The target is an excisionase-family DNA-binding domain protein from Caldicellulosiruptor.

Target sequence: MENKKAYTVQEAAKLLSLGKTTIYELIWQNKLKHIKIGRKIIIPETAIQEFIVANTKTNKEWKEEEWNVSIKK

Starting antibody Fv, with its heavy (H:) and light (L:) chains each numbered sequentially: VH: QVQLVQSGAEVKKPGASVKVSCKASGYTFTDHDFHWVRQAPGQRPEWMGWIGIGDGSTKYSQKFQDRVNLTRDTSASTVFMELINLRFEDTAIYYCIRDFKGGPWGQGTLVTVSS VL: EIVLTQSPLSLPVTLGQPASISCRSSQDFEDGDLALLLNWFQQRPGQSPRRLIYKGSNRSSGVPDRFSGSGSGTDFTLRISRVEAEDIGVYYCMQSMQGPITFGQGTRLEIK

Predicted structure:
């Protein structure tokens, strides 16, 4: 794997398996950090990692959440 | 069916405030964000700001940032736009808009500022 | 901020004839990405605007195929192949790439 520190919008879209439009929406919503230099948008590796961590769920978390909702009803 | 129903027309004096409501239905309210846009007679639409429904975060046009406040009440599926210190040039139709992604615009709320 | 400049501002057209409306942006982004967030709206008399075209060339649901969008970079065009009476109104381009969100001045389509 490349030891890349910063990415373009297209590179970030590929890395996250998302469309470019979704990347722009995430930036707008402050859910994905970025650097703007003139007309260029750069997404730091740390922003990618923070986004992945913030939105990752495990099977354990899913099972516990599903189970609690069912029981309470 | 997605619907955005805004509060009724308002007549205000200069210096007053107005708060326009926009009640959403037909979808999960927290799944989408809102923009507010106004349109003065014969003018192009003018973007005022955006509110993220999930966390209540906002972005404002620099023109309005000292006078506009966007809020939401998730339990009522409603977004609000408050504009303070009204001037004659604030006479316009005010629209709430879901996402710009082909979501509907509200029906509009005419705010008239008159002495 | 991104300025959108439309031409013409007034467009008288004979029914059944084509119409063409231009929108020019003051700037673009890397890879021509403005096209991904360039939209066209129609505002019929007395109504709120509705979206016709998104991402520069995609028709919104329920929009007749006589409407088409094209363009890239900073130059975009809305075309109506055969104008009908219900097409009377004002047409706006809009960008949502960069805050503040901005609209063109509008093109008023009217029947001769």
């Amino acid at each position: 794997m490349e030891n890349k520190k910063a990415y373009t919008v297209q590179e970030a879209a590929k890395l996250l398996s998302l469309g470019k439009t979704t990347i722009y929406e995430l930036i707008w919503q402050n859910k994905l950090k970025h650097i703007k230099i003139g007309r260029k948008i750069i997404i730091p590796e740390t922003a990618i990692q923070e986004f992945i961590v913030a939105n990752t769920k495990t099977n354990k978390e899913w099972k516990e959440e599903e189970w609690n909702v069912s029981i309470k009803k | 069916q997605v619907q955005l129903v805004q509060s009724g027309a308002e007549v205000k004096k200069p210096g007053a405030s107005v708060k326009v409501s926009c009640k959403a239905s037909g979808y999960t309210f927290t799944d989408h964000d809102f923009h507010w846009v106004r349109q003065a007679p014969g003018q192009r639409p003018e973007w005022m700001g955006w509110i993220g429904i999930g966390d209540g975060s906002t972005k404002y046009s620099q023109k309005f940032q000292d006078r506009v406040n966007l809020t939401r009440d998730t339990s009522a599926s409603t977004v609000f736009m408050e504009l303070i210190n009204l001037r004659f040039e604030d006479t316009a139709i005010y629209y709430c808009i879901r996402d710009f992604k082909g979501g509907p615009w509200g029906q509009g709320t005419l705010v008239t500022v008159s002495s | 901020e991104i300025v959108l400049t439309q031409s013409p501002l007034s467009l008288p057209v004979t029914l059944g004839q084509p119409a063409s409306i231009s929108c020019r942006s003051s700037q673009d982004f890397e890879d021509g990405d403005l096209a991904l967030l360039l939209n066209w709206f129609q505002q019929r008399p007395g109504q709120s605007p509705r979206r016709l075209i998104y991402k520069g060339s995609n028709r919104s649901s329920g929009v007749p195929d006589r409407f088409s969008g094209s363009g890239s970079g900073t130059d975009f065009t809305l075309r109506i192949s055969r104008v009908e009476a219900e097409d009377i109104g004002v047409y706006y381009c809009m960008q949502s790439m960069q805050g503040p969100i901005t609209f063109g001045q509008g093109t008023r389509l009217e029947i001769k």

Every structure and every effect on binding described here comes from computation, not from experiment.

The first variant combines L:D31E and L:G99L. In CDR-L1, L:Asp31 forms a salt bridge with the target's Lys20, while L:Gly99 in CDR-L3 only grazes the target's Trp28. Once these mutations are introduced, the predicted interaction weakens greatly. No reliable pose emerges. Leucine may crowd a site suited to glycine, or the longer acid may be misplaced, but the two effects cannot be separated. The starting sequence remains the working design.

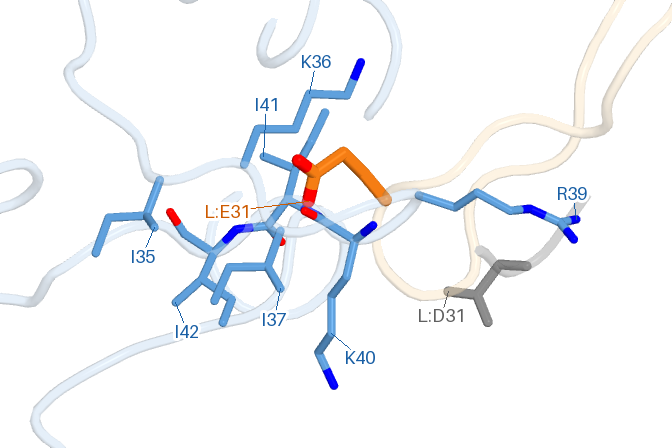
L:D31E overlaid on the earlier pose beside the target's Ile35 to Ile37 and Arg39 to Ile42, with the old side chain gray, the new one orange and target residues blue. Throughout, dashed lines are the polar contacts of just the one model drawn; a bond that most other predictions lack is treated as absent in the text.

H:W50F is paired with L:D28Y. H:Trp50 of CDR-H2 rests against the target's Trp28 and Gln29, and L:Asp28 of CDR-L1 brushes its Arg39. If these mutations are engineered into the binder, the target is expected to find it a looser partner. The model cannot place the variant with confidence, and it is dropped. Phenylalanine offers less surface than tryptophan, which could matter against Trp28, although the lost charge near Arg39 may also count.

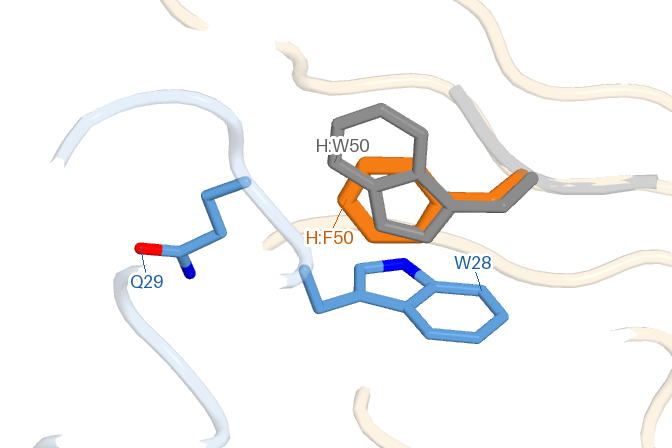
H:W50F overlaid on the earlier pose, with the target's Trp28 and Gln29.

L:E30D and L:D31Q alter neighbors in CDR-L1, where L:Glu30 lies against the target's Lys40 and L:Asp31 pairs with its Lys20. The computed outcome is a severe destabilization of the complex. There is no dependable pose, and neither mutation is kept. Shortening one acid and neutralizing the next plausibly makes the loop a poorer match for this basic patch.

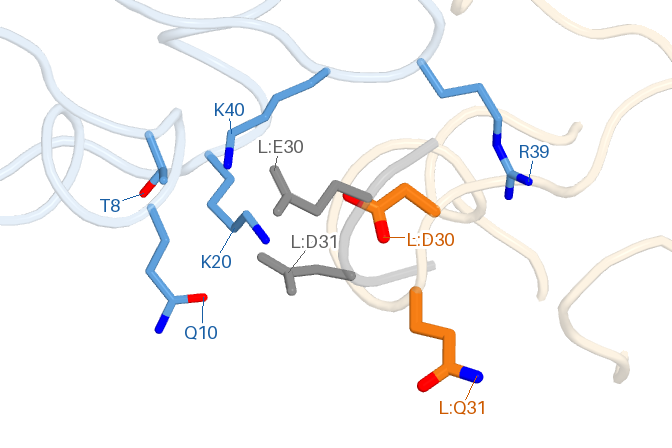
L:D31Q and L:E30D overlaid on the earlier pose, with the target's Thr8, Gln10, Lys20, Arg39 and Lys40.

Consider H:D33L with H:K59Y. H:Asp33 of CDR-H1 hydrogen-bonds to the target's Gln29, and H:Lys59 of CDR-H2 lies along its Trp28 while bonding to that residue's backbone. The pair tends to worsen predicted binding. The geometry is left uncertain and the variant is discarded. Leucine has no polar group for Gln29, and a rigid tyrosine may be unable to reproduce both roles of the flexible lysine.

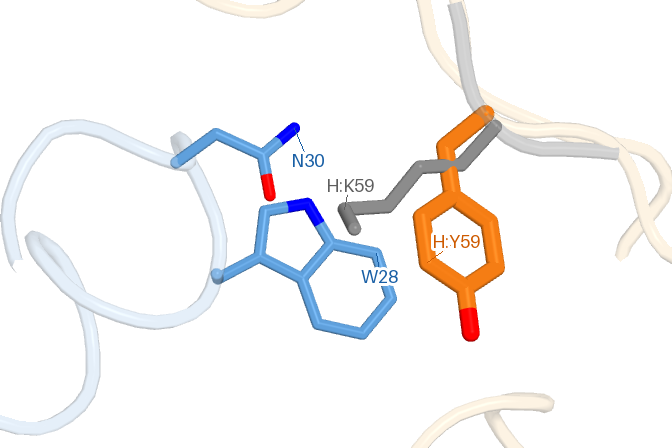
H:K59Y overlaid on the earlier pose, with the target's Trp28 and Asn30.

L:Q27E accompanies L:D31Q in CDR-L1. L:Gln27 makes only glancing contact with the target's Arg39, whereas L:Asp31 holds the salt bridge to Lys20. With both introduced, the modelled interaction weakens. No trustworthy pose results, so the working design stands. The loop's net charge is preserved here, which suggests that the placement of an acid matters as well as its presence.

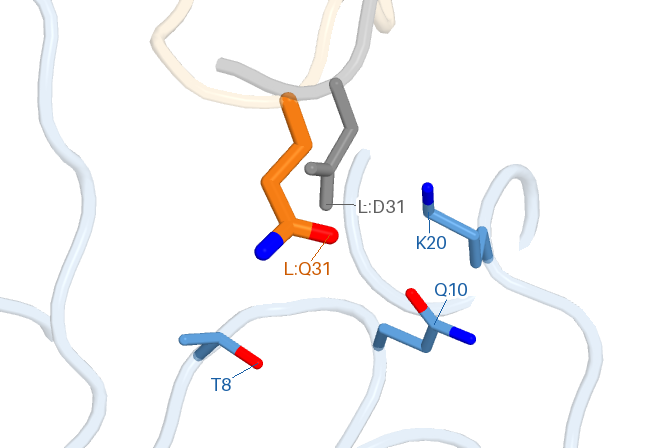
L:D31Q with the target's Thr8, Gln10 and Lys20.

H:D31K is combined with L:F29N. H:Asp31 of CDR-H1 has no consistent contact with the target, and L:Phe29 of CDR-L1 leans on the target's Lys36. The target is predicted to find this variant a tighter partner. L:Asn29 hydrogen-bonds to the target's Tyr24, L:Glu30 gains contact with Arg39, and L:Asp31 transfers its salt bridge from Lys20 to Lys40, while L:Met97 leaves Tyr24. A small polar residue at L:29 may let the loop settle more favorably. H:Lys31 still makes no steady contact, but an indirect contribution cannot be excluded. Both mutations enter the working design.

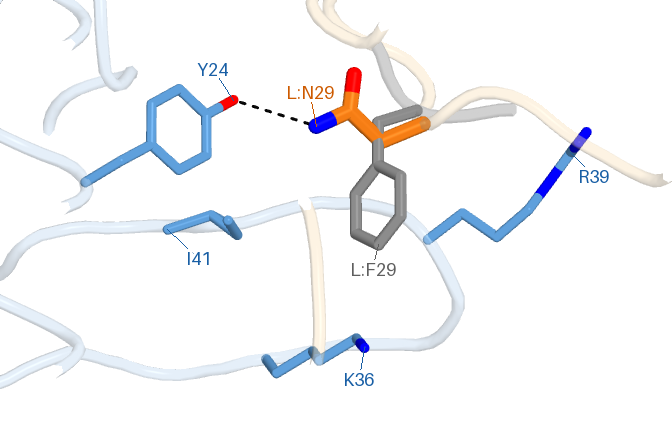
L:F29N with the target's Tyr24, Lys36, Arg39 and Ile41.

L:D31G and L:D33T replace two acids in CDR-L1. L:Asp31 now pairs with the target's Lys40, while L:Asp33 pairs with its Lys20 and both hydrogen-bonds to and rests on Tyr24. The predicted outcome is a much less stable complex. No convincing pose is found, and the variant is set aside. Neither replacement can form a salt bridge, and glycine may also make the loop too mobile.

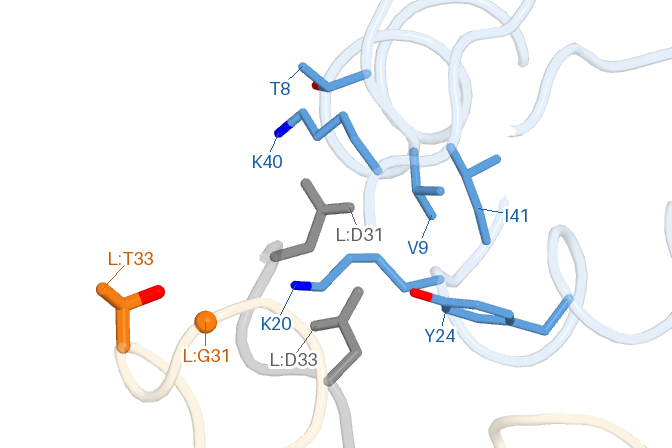
L:D33T and L:D31G overlaid on the earlier pose, with the target's Thr8, Val9, Lys20, Tyr24, Lys40 and Ile41.

Take H:K59N with L:N29Y. H:Lys59 engages the target's Trp28 through packing and a backbone hydrogen bond, and L:Asn29 bonds to its Tyr24. This combination tends to worsen computed binding. H:Asn59 keeps the hydrogen bond but not the packing, and L:Tyr29 trades its predecessor's bond for packing against Tyr24, Arg39 and Ile41.

The pose also shifts. H:Thr30, L:Leu37 and L:Met97 gain contact with the target's Val69, Thr21 and Tyr24, respectively. However, H:Trp47 leaves Trp28, L:Glu30 leaves Lys40, and H:Lys101 loses its salt bridge to Glu25. The new packing apparently fails to repay these losses, and the working design is retained.

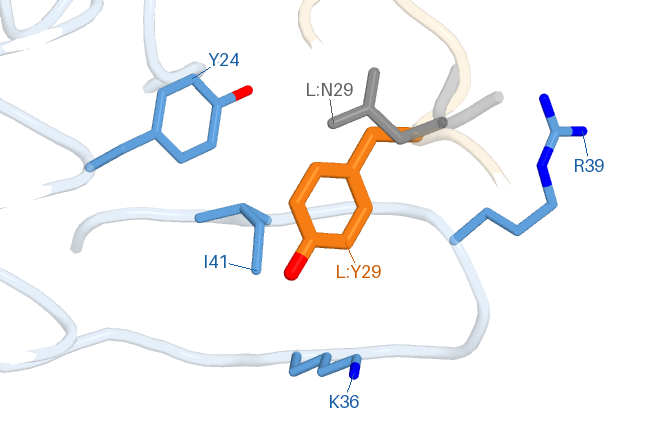
L:N29Y with the target's Tyr24, Lys36, Arg39 and Ile41.

H:K59V and L:D31F put hydrophobic side chains in place of the lysine on the target's Trp28 and the aspartate paired with its Lys40. Once they are introduced, the predicted interaction weakens sharply. The variant has no well-defined pose and is not kept. Valine cannot hydrogen-bond through its side chain, and phenylalanine offers no countercharge to the target's lysines, so either could be responsible.

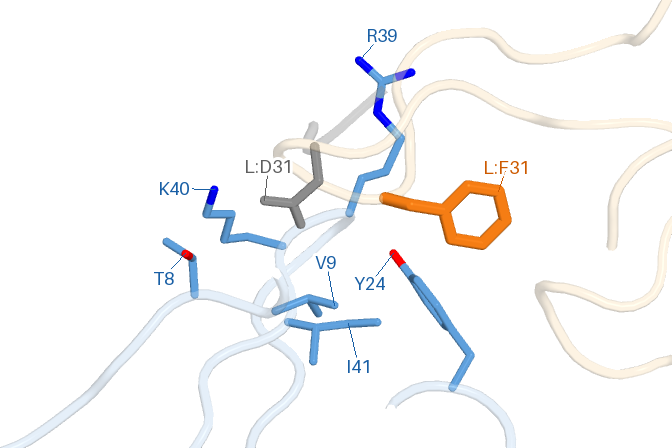
L:D31F overlaid on the earlier pose, with the target's Thr8, Val9, Tyr24, Arg39, Lys40 and Ile41.

H:W50L comes with H:K101N. H:Trp50 covers the target's Trp28 and Gln29, and H:Lys101 in CDR-H3 forms a salt bridge with its Glu25. With these mutations engineered in, the target is expected to find the binder a far looser partner. The placement is unreliable and the variant is dropped. Leucine gives up the broad aromatic face, and asparagine may be too short to engage Glu25.

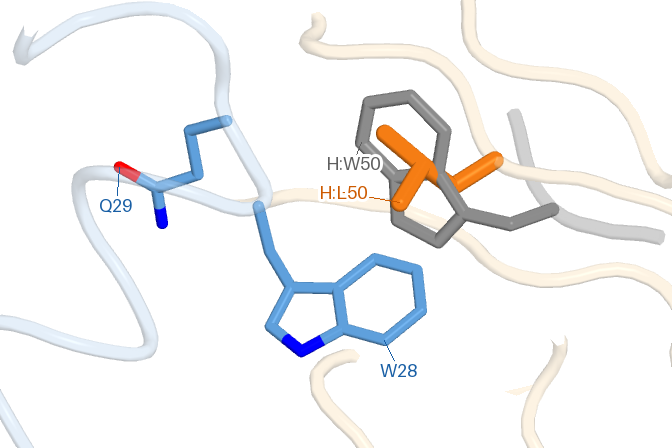
H:W50L with the target's Trp28 and Gln29.

H:W50Y changes the same tryptophan beside the target's Trp28, while L:N29D adds charge to the residue bonded to its Tyr24. The modelled outcome is a strong destabilization of the complex. No credible pose is available, and neither mutation is adopted. Phenylalanine, leucine and tyrosine at H:50 have now all appeared in poorer variants. This suggests a preference for the large indole ring, though each came with a second mutation.

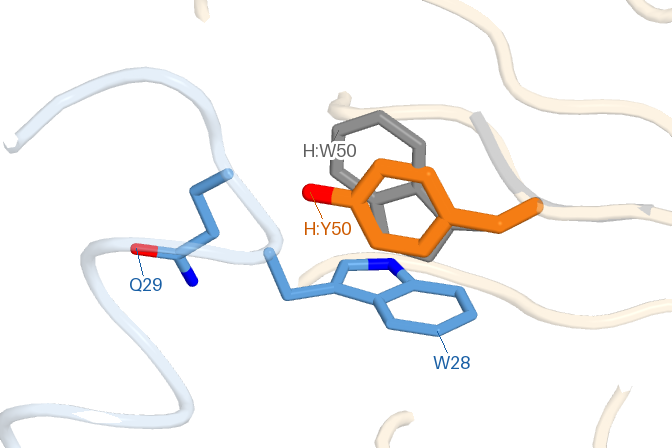
H:W50Y overlaid on the earlier pose, with the target's Trp28 and Gln29.

Consider H:K101Y with L:D31E, which replace the salt-bridge partners of the target's Glu25 and Lys40, respectively. Together they tend to improve predicted binding. H:Tyr101 both hydrogen-bonds to Glu25 and lies against it, and the adjacent H:Phe100 gains packing on Glu25 and Trp28. L:Glu31 pairs with Lys20, bonds to Thr8 and the backbone of Val9, and rests on Val9.

Glutamate's extra methylene probably brings these partners within reach, and Glu25 seems not to require a countercharge. L:D31E also appeared in the first variant, so that loss may reflect L:G99L or the different background. Both mutations join the working design.

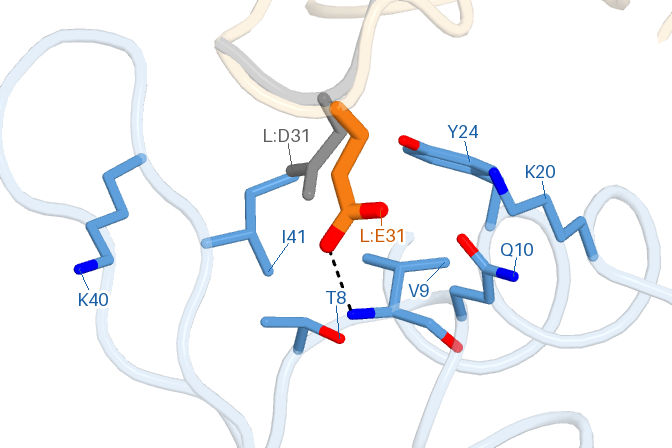
L:D31E with the target's Thr8, Val9, Gln10, Lys20, Tyr24, Lys40 and Ile41.

H:K59H is tested alongside L:E30W. H:Lys59 still engages the target's Trp28, while L:Glu30 lies against Arg39 and Lys40 and shares a backbone-to-backbone hydrogen bond with Arg39. After these substitutions, the computed interaction weakens drastically. The pose is unresolved and the variant is discarded. Histidine lacks lysine's reach, and a bulky, neutral tryptophan may disturb the close backbone approach to this basic segment.

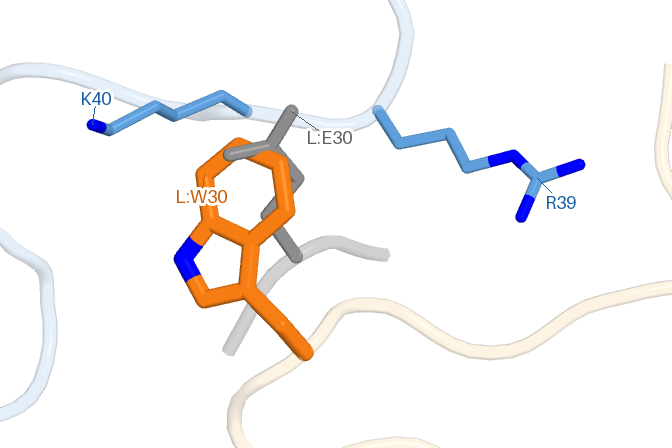
L:E30W with the target's Arg39 and Lys40.

L:N29D and L:Q98Y change two hydrogen-bonding amides: L:Asn29, bonded to the target's Tyr24, and L:Gln98 of CDR-L3, bonded to its Lys36. The target is predicted to find the result a much looser partner. L:Asp29 keeps the bond to Tyr24, L:Tyr98 merely rests on Lys36, and L:Met97 regains Tyr24. Meanwhile L:Glu30 loses its hold on Arg39, and L:Asp33 its packing on Lys20. Another charge in an already acidic loop may distort it, which would fit both variants containing L:N29D, but the lost bond to Lys36 could also matter. The working design is unchanged.

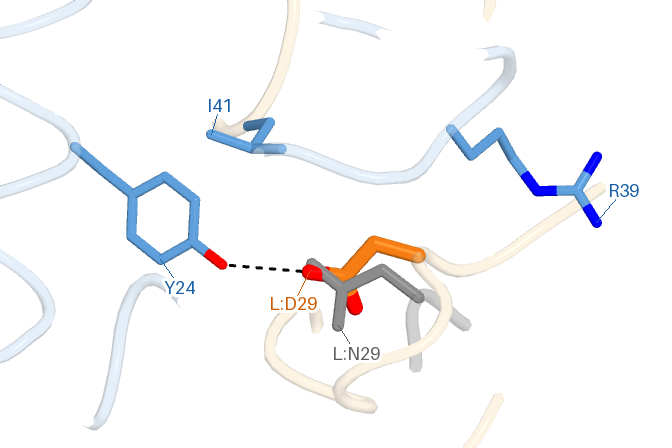
L:N29D with the target's Tyr24, Arg39 and Ile41.

H:Y101W is joined by L:Q98E. H:Tyr101 lies against and bonds to the target's Glu25, and L:Gln98 bonds to its Lys36. The computed outcome is a stabilization of the complex. H:Trp101 preserves a hydrogen bond to Glu25 and reaches Thr21, while L:Glu98 forms a salt bridge with Lys36. L:Glu31 adds packing on Thr8 and a bond to the backbone of Gln10. Both the larger ring and the new charge pair plausibly help, and both are carried into the working design.

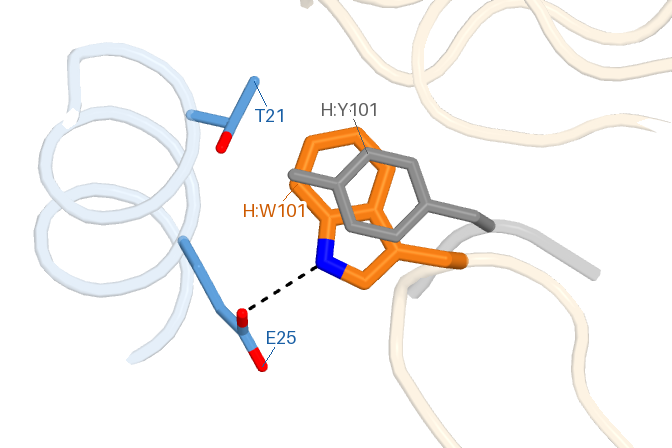
H:Y101W with the target's Thr21 and Glu25.

Take H:F100Y with L:D28S. H:Phe100 of CDR-H3 sits against the target's Glu25 and Trp28, and L:Asp28 only skims its Arg39. The pair tends to worsen predicted binding, and by a wide margin. H:Tyr100 stays on Glu25 and bonds to Gln29 but leaves Trp28, while L:Ser28 remains marginal. H:Trp101 loses both Thr21 and its bond to Glu25, and L:Glu30 no longer rests on Arg39. The added hydroxyl may pull CDR-H3 out of position, though the removed acid could contribute. The variant is not adopted.

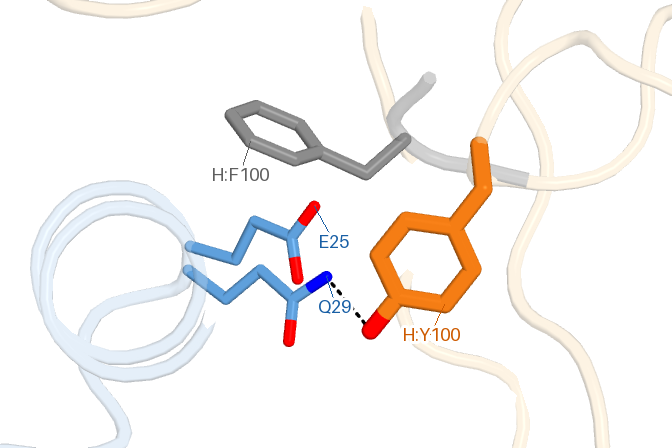
H:F100Y with the target's Glu25 and Gln29, the old binder superimposed on the new pose.

The best design overall carries H:D31K, H:K101W, L:F29N, L:D31E and L:Q98E. It is predicted to bind far better than the starting antibody, with a confidently modelled interface.

Final sequence: VH: QVQLVQSGAEVKKPGASVKVSCKASGYTFTKHDFHWVRQAPGQRPEWMGWIGIGDGSTKYSQKFQDRVNLTRDTSASTVFMELINLRFEDTAIYYCIRDFWGGPWGQGTLVTVSS VL: EIVLTQSPLSLPVTLGQPASISCRSSQDNEEGDLALLLNWFQQRPGQSPRRLIYKGSNRSSGVPDRFSGSGSGTDFTLRISRVEAEDIGVYYCMQSMEGPITFGQGTRLEIK

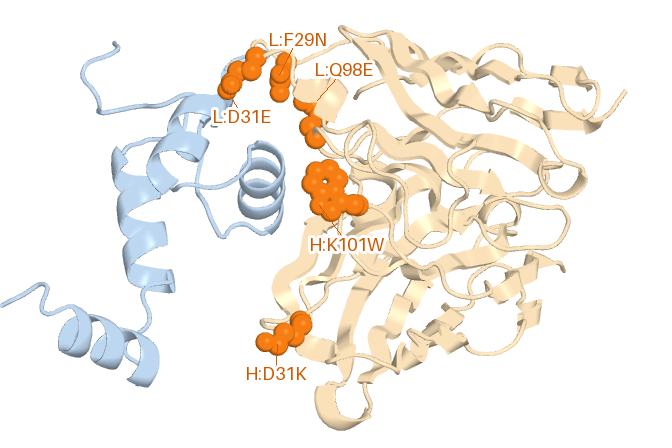
The whole final complex, with the target pale blue, the binder pale orange and the side chains that differ from the start as orange spheres.

The predictions favor a binder that surrounds the target's Trp28 with hydrophobic surface, supplied here by H:Trp47, H:Trp50, H:Phe100 and L:Ile101, together with a lysine at H:59 that also bonds to its backbone. At H:101 they favor a large aromatic hydrogen-bond donor, which can engage Glu25 and cover Thr21.

The target's basic residues call for well-placed acids: L:Glu31 and L:Asp33 for Lys20, L:Glu98 for Lys36, and L:Glu30 alongside Arg39 and Lys40. Glutamate at L:31 also reaches the segment from Thr8 to Gln10. The target's Tyr24 is best served by a small neutral amide at L:29, supported by L:Asp33 and L:Leu37.

Because all mutations were made in pairs, what to avoid is inferred rather than isolated. The predictions disfavor shrinking H:Trp50, replacing H:Lys59, adding a hydroxyl at H:100, removing acids from CDR-L1, and placing an acid or an aromatic ring at L:29.